Q: The target is an RNA polymerase sigma-70 factor from Prevotellaceae, possibly a single domain of it: MEIAKDIILRMAQGDQSAFETMFRRFYPKVHRFVSLLLKNREDTNDVCQIIFIKVWNKREKFIRIRDFDAYLFILTKYTVINYLSTQRSIPLDIDNLANLYANTSSPYDDVVAKDTQVLIDMVVENMPPQRQAVYRMSREQHLTNEEIAACLGIQKKTVENHLNLALKEIKKTLYLMVFIVWHWV

The starting design is a 68-residue minibinder: MSIIDILLYLAFVAIFHDDEALMRTVARALRRLFPGNENAERIIRLLFSTPEEAEEILKEEERRRRRR

This is the structural model for those sequences.
Amino acid sequence: MEIAKDIILRMAQGDQSAFETMFRRFYPKVHRFVSLLLKNREDTNDVCQIIFIKVWNKREKFIRIRDFDAYLFILTKYTVINYLSTQRSIPLDIDNLANLYANTSSPYDDVVAKDTQVLIDMVVENMPPQRQAVYRMSREQHLTNEEIAACLGIQKKTVENHLNLALKEIKKTLYLMVFIVWHWV
Amino acid sequence: MSIIDILLYLAFVAIFHDDEALMRTVARALRRLFPGNENAERIIRLLFSTPEEAEEILKEEERRRRRR
């Protein structure tokens, strides 16, 4: 059943009654969908709460939206991914990734380790050229941030920013791959 | 957009519109593409559950994790 366009537009204009109507119709459905992606009831509840806070906070966006279902799907998917990538109960280093897989399915095998490096390479290749250069100089050539700055003719702070953003993008990709392997293979 | 993204989007649409025919299509695709996959079978089970059944599935899974 499609939500009435009138309700979406009234919510976009700040009508709290319209938001409550939308919330009552969609919350059980969003919760059900998020439960397909997460196996933890508390995480499912937390993510759903975050999604609907975002819907309210970004409500003015819906005045021009052509496909609310597609928007809500995209918002939901990325909220789940961001939640998992920032959740402190799933640490970002390699030892803690191994703990995530303990006693849940078959042991982590060589396929996951090989796919991890392929995914890192793809993320790095899609980075802006200067960020890609900074990452490769740091991790493959083992240059210090100061050496990289000198080589590229940029400030050390700029090198630090590029490296931080590169590592953040790589961490998100590793977390997404762990999520996909956990739920699909 | 990966095949997994397409199937997840179709599952999303099926849930929002209560479209059983689309749910069966998604379930068939999941079984064809991921035969014997426990996560695929879990998704199928939840797709055809009521909100109350889904809640019980999630509670049962949480109990199992706590006992391991």
């Amino acid at each position: 059943m499609e939500i009435a366009k009138d309700i979406i537009l009234r919510m976009a204009q700040g009508d709290q009654s319209a938001f409550e109507t939308m919330f009552r119709r969609f919350y059980p459905k969003v919760h059900r969908f998020v439960s397909l992606l997460l196996k933890n009831r508390e995480d499912t509840n937390d993510v759903c709460q975050i999604i609907f806070i975002k819907v309210w906070n970004k409500r003015e966006k819906f005045i021009r939206i052509r496909d609310f279902d597609a928007y809500l799907f995209i918002l939901t998917k990325y909220t789940v991914i961001n939640y998992l990538s920032t959740q402190r109960s799933i640490p970002l280093d390699i030892d803690n990734l191994a703990n995530l897989y303990a006693n849940t399915s078959s042991p982590y095998d060589d396929v996951v380790a090989k796919d991890t490096q392929v995914l890192i390479d793809m993320v790095v290749e899609n980075m802006p050229p200067q960020r890609q250069a900074v990452y490769r100089m740091s991790r493959e050539q083992h240059l210090t941030n100061e050496e990289i700055a000198a080589c590229l003719g940029i400030q050390k702070k700029t090198v630090e920013n590029h490296l931080n953003l590169a590592l953040k993008e790589i961490k998100k990709t590793l977390y997404l791959m762990v999520f996909i392997v956990w739920h699909w293979v | 957009m990966s095949i997994i993204d397409i199937l997840l989007y179709l599952a999303f649409v099926a849930i929002f519109h209560d479209d059983e025919a689309l749910m069966r299509t998604v379930a068939r695709a999941l079984r064809r593409l991921f035969p014997g996959n426990e996560n695929a079978e879990r998704i199928i089970r939840l797709l055809f559950s009521t909100p109350e059944e889904a809640e019980e599935i999630l509670k049962e899974e949480e109990r199992r994790r706590r006992r391991r």

How does it sit on the target?

A: All structures and outcomes here come from computer predictions assessed at the interface, not from measurements. On binder helix 1, L8, Y9, F12, I15 and F16 lie against a largely hydrophobic target surface that includes F26, V30, F33, L72 and F73. Binder D5 and D18 form salt bridges with target K77 and K29, respectively. Helices 3 and 4 reach the target's R32, S35, L36, K39 and R41.

Q: What does R42E/L58E do?

A: It ranks worse, so the starting design remains the incumbent, the best so far. On binder helix 3, R42 hydrogen-bonds to the backbone of target S35, L36 and L38, while L58 on helix 4 rests on target S35. The mutant cannot be placed reliably. Glutamate cannot donate arginine's hydrogen bonds, which is a plausible cause, though either substitution could be responsible.

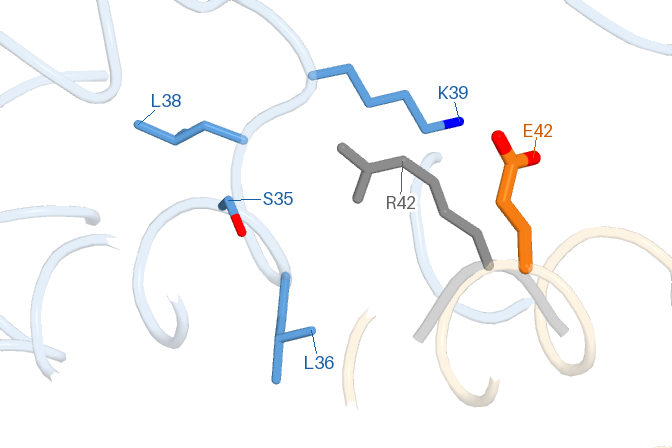
R42E near target S35, L36, L38 and K39, with the old side chain gray, the new one orange and target residues blue. Here and below, any dashes link polar atoms that lie close in one sampled model; the description keeps to bonds found in a majority of the models.

Q: How about F34L/P51D?

A: Predicted binding is improved, and this becomes the incumbent. Binder loop residue 34 goes from grazing target W184 to having no stable contact. On helix 4, P51 has no stable partner, whereas D51 forms a salt bridge with target R32. The binder shifts, bringing its A54 against that arginine while its L47 loses a backbone hydrogen bond there. The charge pair may explain the gain, but it is not tested alone.

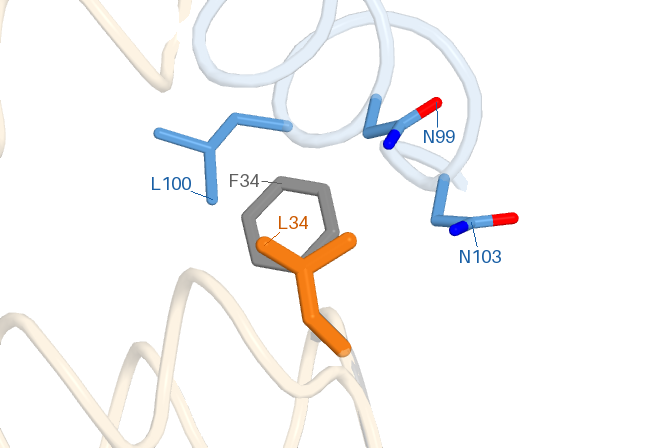
F34L with target N99, L100 and N103.

Q: And I4R/F16Y, both on helix 1?

A: That mutant ranks far lower and is dropped. Binder I4 has no lasting contact, but F16 nestles among target M1, F26, K29, V30 and L72. With no dependable pose, the new contacts are unknown. Tyrosine's hydroxyl may fit this mostly nonpolar site poorly, although the arginine could also contribute.

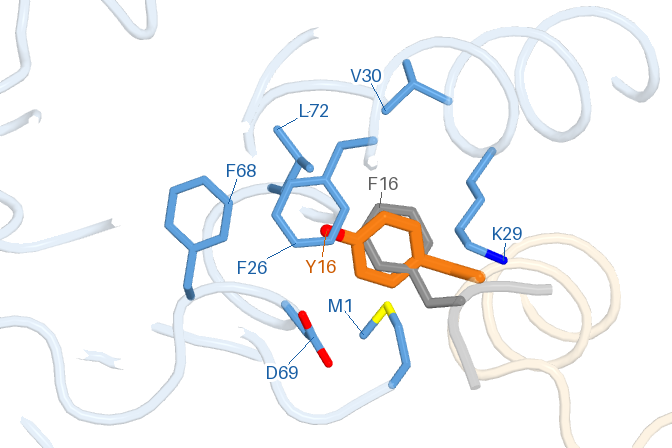
F16Y overlaid on the earlier pose, beside target F26, K29, V30 and L72.

Q: What happens with F16W alone?

A: It is predicted to diminish binding greatly, so the incumbent stays. Again no trustworthy pose emerges, and here position 16 alone is responsible. The space bounded by target F26, V30 and L72 probably cannot accommodate the larger ring system.

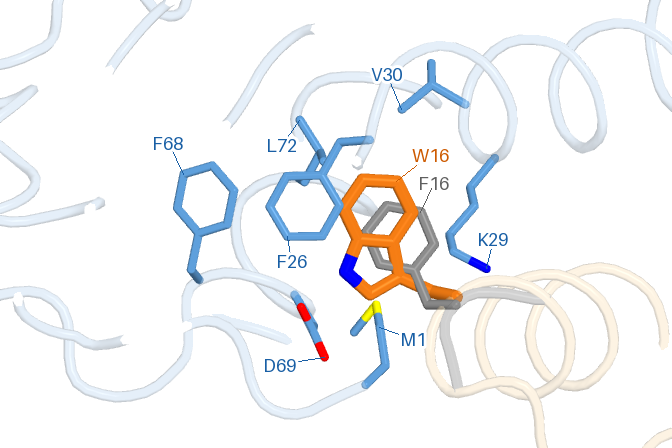
F16W overlaid on the earlier pose, near target F26, V30 and L72.

Q: How does F16L/S49A fare?

A: It ranks far higher, and both substitutions carry forward. Binder L16 keeps target F26 and K29, trades V30 and L72 for D69, and makes a backbone-to-backbone hydrogen bond with target M1. Binder loop residue 49 bonds to target R32 through its backbone as either serine or alanine. The pose adjusts, bringing binder I6 to target M177 and binder Y9 to target I180. The smaller leucine may let helix 1 settle better, though alanine's share is unresolved.

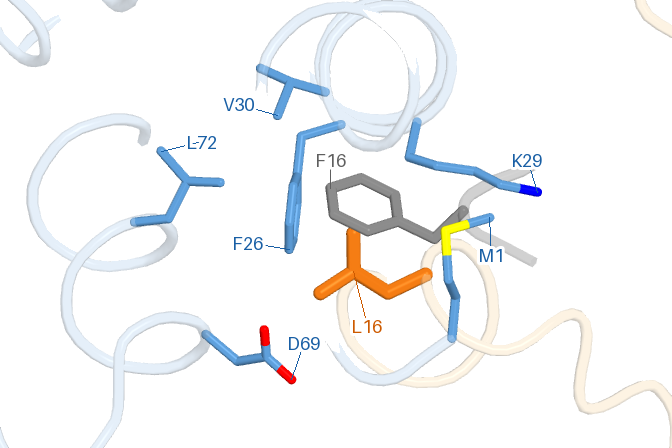
F16L among target M1, F26, K29 and D69.

Q: What about F12W on helix 1?

A: This substitution is predicted to boost binding and joins the incumbent. Tryptophan preserves phenylalanine's contacts with target V30, F33, L72 and F73 and adds a hydrogen bond to the backbone of target D69. Its ring NH, which phenylalanine lacks, probably supplies the advantage. As the pose shifts, binder I15 gains a backbone hydrogen bond to target K29, while binder H17 loses its bond to target D69.

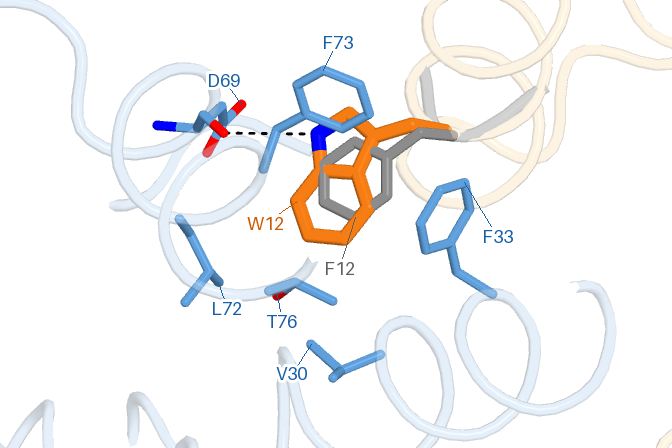
F12W with target V30, F33, D69, L72 and F73.

Q: What comes of W12F/I15G?

A: Predicted binding is sharply reduced, and neither is kept. Binder F12 retains the hydrophobic contacts but lacks the bond to target D69. One helical turn along, I15 lies against target K29, R32 and F33, whereas glycine only brushes K29. Both losses plausibly count.

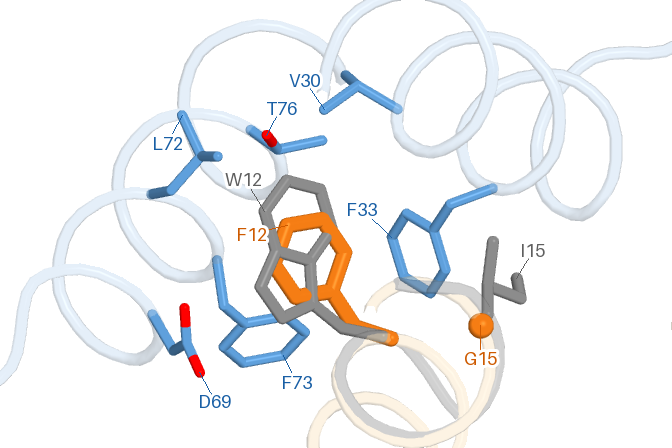
W12F/I15G with target V30, F33, D69 and F73.

Q: And L8W/L16Y?

A: It ranks far worse, leaving the incumbent in place. On helix 1, binder L8 touches target L37, and W8 adds F33 and L36. Binder Y16 keeps target F26 and D69 but loses M1 and K29. Binder H17 also leaves target M1, and W12 loses its hydrogen bond. The added bulk may push the helix out of position.

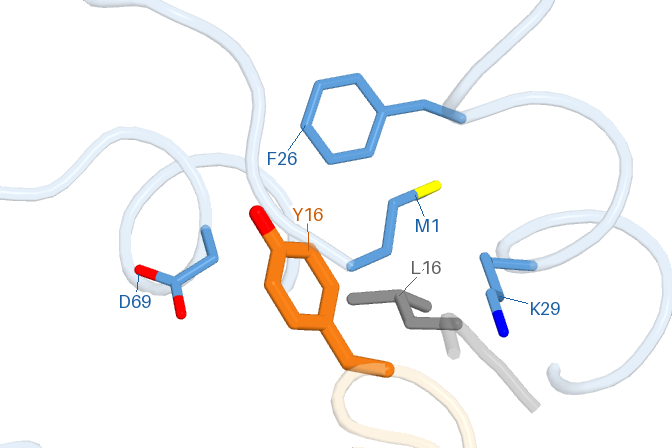
L16Y beside target M1, F26, K29 and D69.

Q: What does E55A/L58K do on helix 4?

A: Predicted binding is essentially unchanged, so the incumbent holds. Alanine removes binder E55's salt bridge with target R41, and K58 keeps leucine's contact with target S35 but not R41. Elsewhere, some hydrogen bonds go while binder W12 gains target T76. The R41 interactions seem dispensable, or are offset as the pose moves.

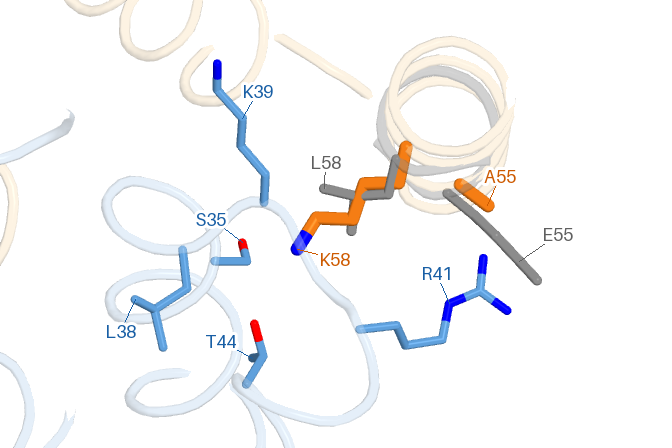
E55A/L58K near target S35, K39 and R41.

Q: How about L16F/E62I?

A: The pair ranks much lower and is discarded. On binder helix 4, isoleucine removes a like-charge approach to target E42 and touches N40. Binder F16 reaches target V30 but loses D69 and the backbone bond with M1. Binder W12's hydrogen bond and D51's salt bridge disappear too. This fits a preference for leucine at 16, without clearing E62I.

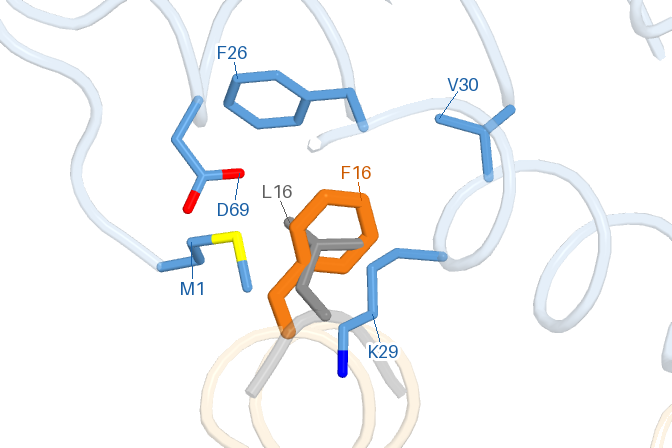
L16F among target M1, F26, K29, V30 and D69.

Q: What is the effect of I15W/L46D?

A: It is predicted to diminish binding severely and is not retained. Binder I15 ordinarily fits against target K29, R32 and F33, and L46 on helix 3 covers target L36. The mutant's placement is too uncertain to read contacts from. Crowding at 15, or a charge facing the target's leucine, could each be the cause.

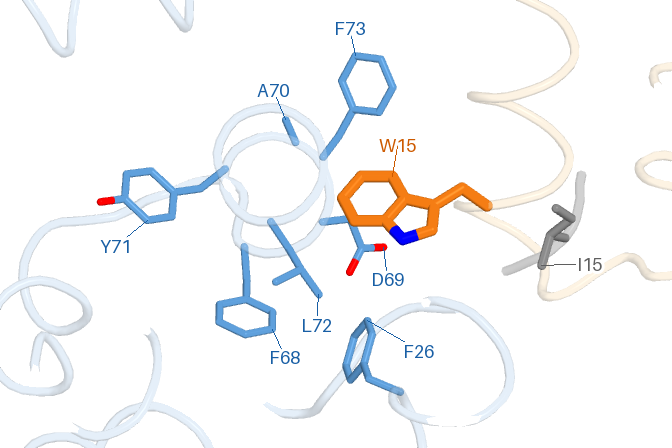
I15W overlaid on the earlier pose, with target F26, F68, D69, L72 and F73.

Q: And I3L/I43F?

A: This ranks far below the incumbent, which stays. On helix 1, binder I3 skims target T104, while L3 meets L119 and M122. On helix 3, residue 43 contacts target L36 either way. The binder shifts, its L8 leaving target L37 and its L46 losing a backbone bond to target R32. Phenylalanine's bulk might drive this, but the contacts do not clearly explain so large a drop.

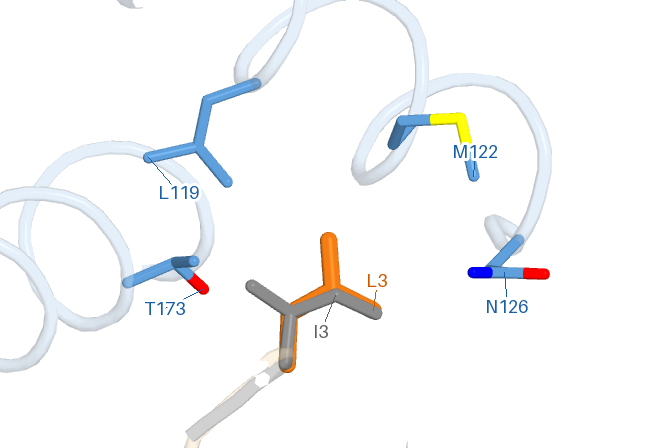
I3L near target L119, M122, N126 and T173.

Q: What does I15G do by itself?

A: Predicted binding is greatly reduced, so isoleucine remains. Glycine keeps the backbone hydrogen bond to target K29 but has no side chain to press against K29, R32 and F33. Binder W12 also loses its bond to target D69. The missing packing probably matters, and glycine may also loosen the helix.

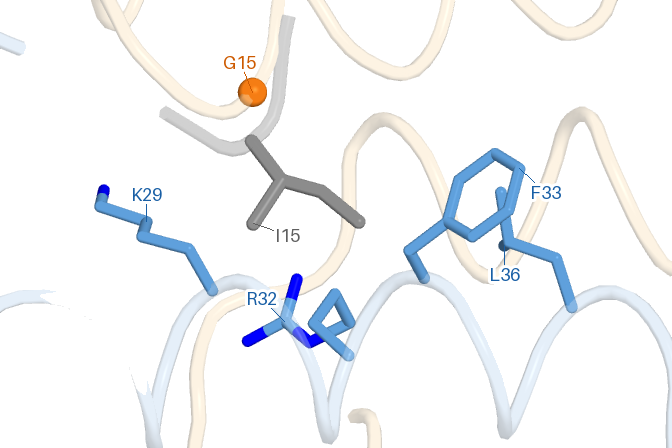
I15G beside target K29, R32, F33 and L36.

Q: How does T25S on helix 2 compare?

A: It ranks about the same and is not adopted. Binder T25 has no consistent partner, whereas serine touches target M122 and hydrogen-bonds to N126. Meanwhile, binder L16 loses its backbone bond with target M1, so gain and loss may cancel.

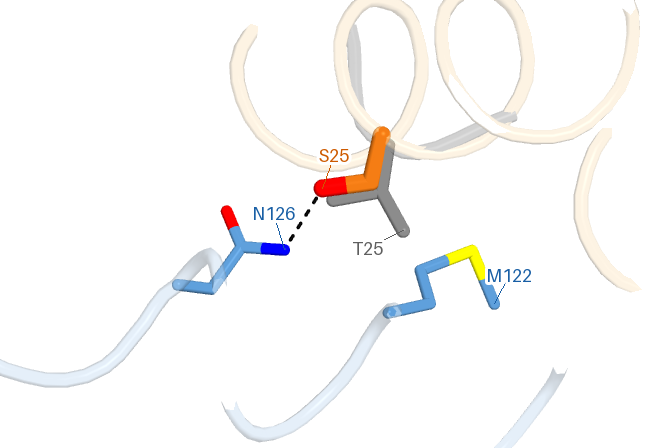
T25S with target M122 and N126.

Q: What about W12F/D51P?

A: It ranks lower, so W12 and D51 stay. Binder F12 keeps its nonpolar neighbors but gives up the bond to target D69, and P51 cannot form the salt bridge with target R32. Binder A49 and A54 also lose their hold on that arginine. This supports a role for these polar contacts without separating them.

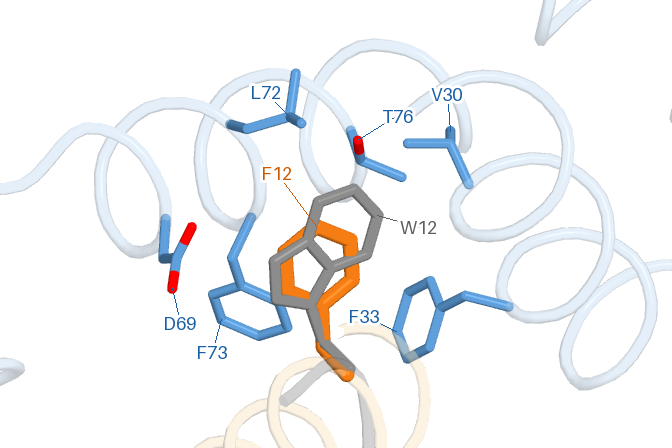
W12F among target V30, F33, D69, L72 and F73.

Q: And E61Q on helix 4?

A: Predicted binding is reduced, and the incumbent stands. Binder E61 only grazes target K39, while glutamine rests against it. In the shifted pose, binder R42 loses that lysine, and binder L58 and E62 gain target N40. Removing a negative charge near the lysine may weaken attraction, though the contacts leave the cause uncertain.

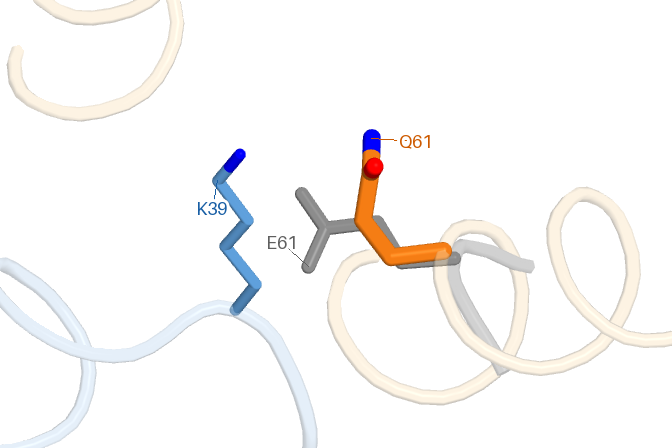
E61Q beside target K39.

Q: Which design is best overall?

A: The one carrying F12W/F16L/F34L/S49A/P51D, which ranks far better than the start and has a confidently predicted interface: MSIIDILLYLAWVAILHDDEALMRTVARALRRLLPGNENAERIIRLLFATDEEAEEILKEEERRRRRR

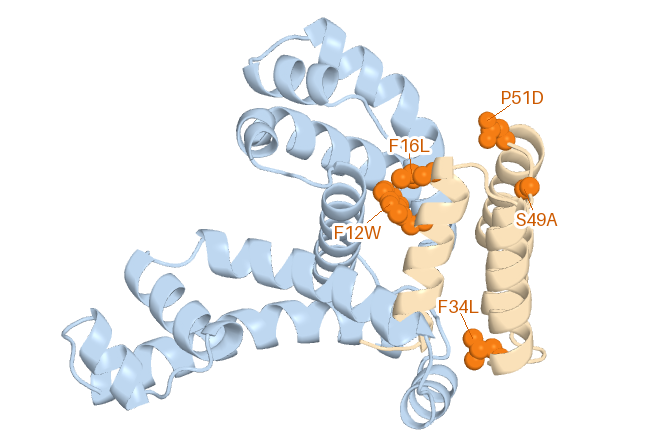
The final complex, with the target pale blue, the binder pale orange and side chains that differ from the start as orange spheres.

Q: What does this target want from a binder?

A: The predictions favor a closely fitted hydrophobic face on helix 1. Binder position 12 does best with tryptophan, which lies against target V30, F33, L72 and F73 while bonding to the D69 backbone. Position 15 favors isoleucine's branched side chain against target K29, R32 and F33. Position 16 appears to prefer leucine, since every mutant introducing an aromatic ring there ranks far worse.

Around that core, the predictions favor an aspartate at binder 51 facing target R32, an arginine at 42 donating hydrogen bonds to the target backbone, and aliphatic residues at 43 and 46 over target L36, although this evidence comes from paired substitutions. Glutamate is preferred to glutamine at binder 61, while the salt bridge from 55 seems optional.

The modelled results argue against glycine at 15 and, less directly, extra bulk at 8, 15 or 43 and acidic residues at 42 or 46. A new contact alone does not ensure better predicted binding, because it can cost others elsewhere in the interface.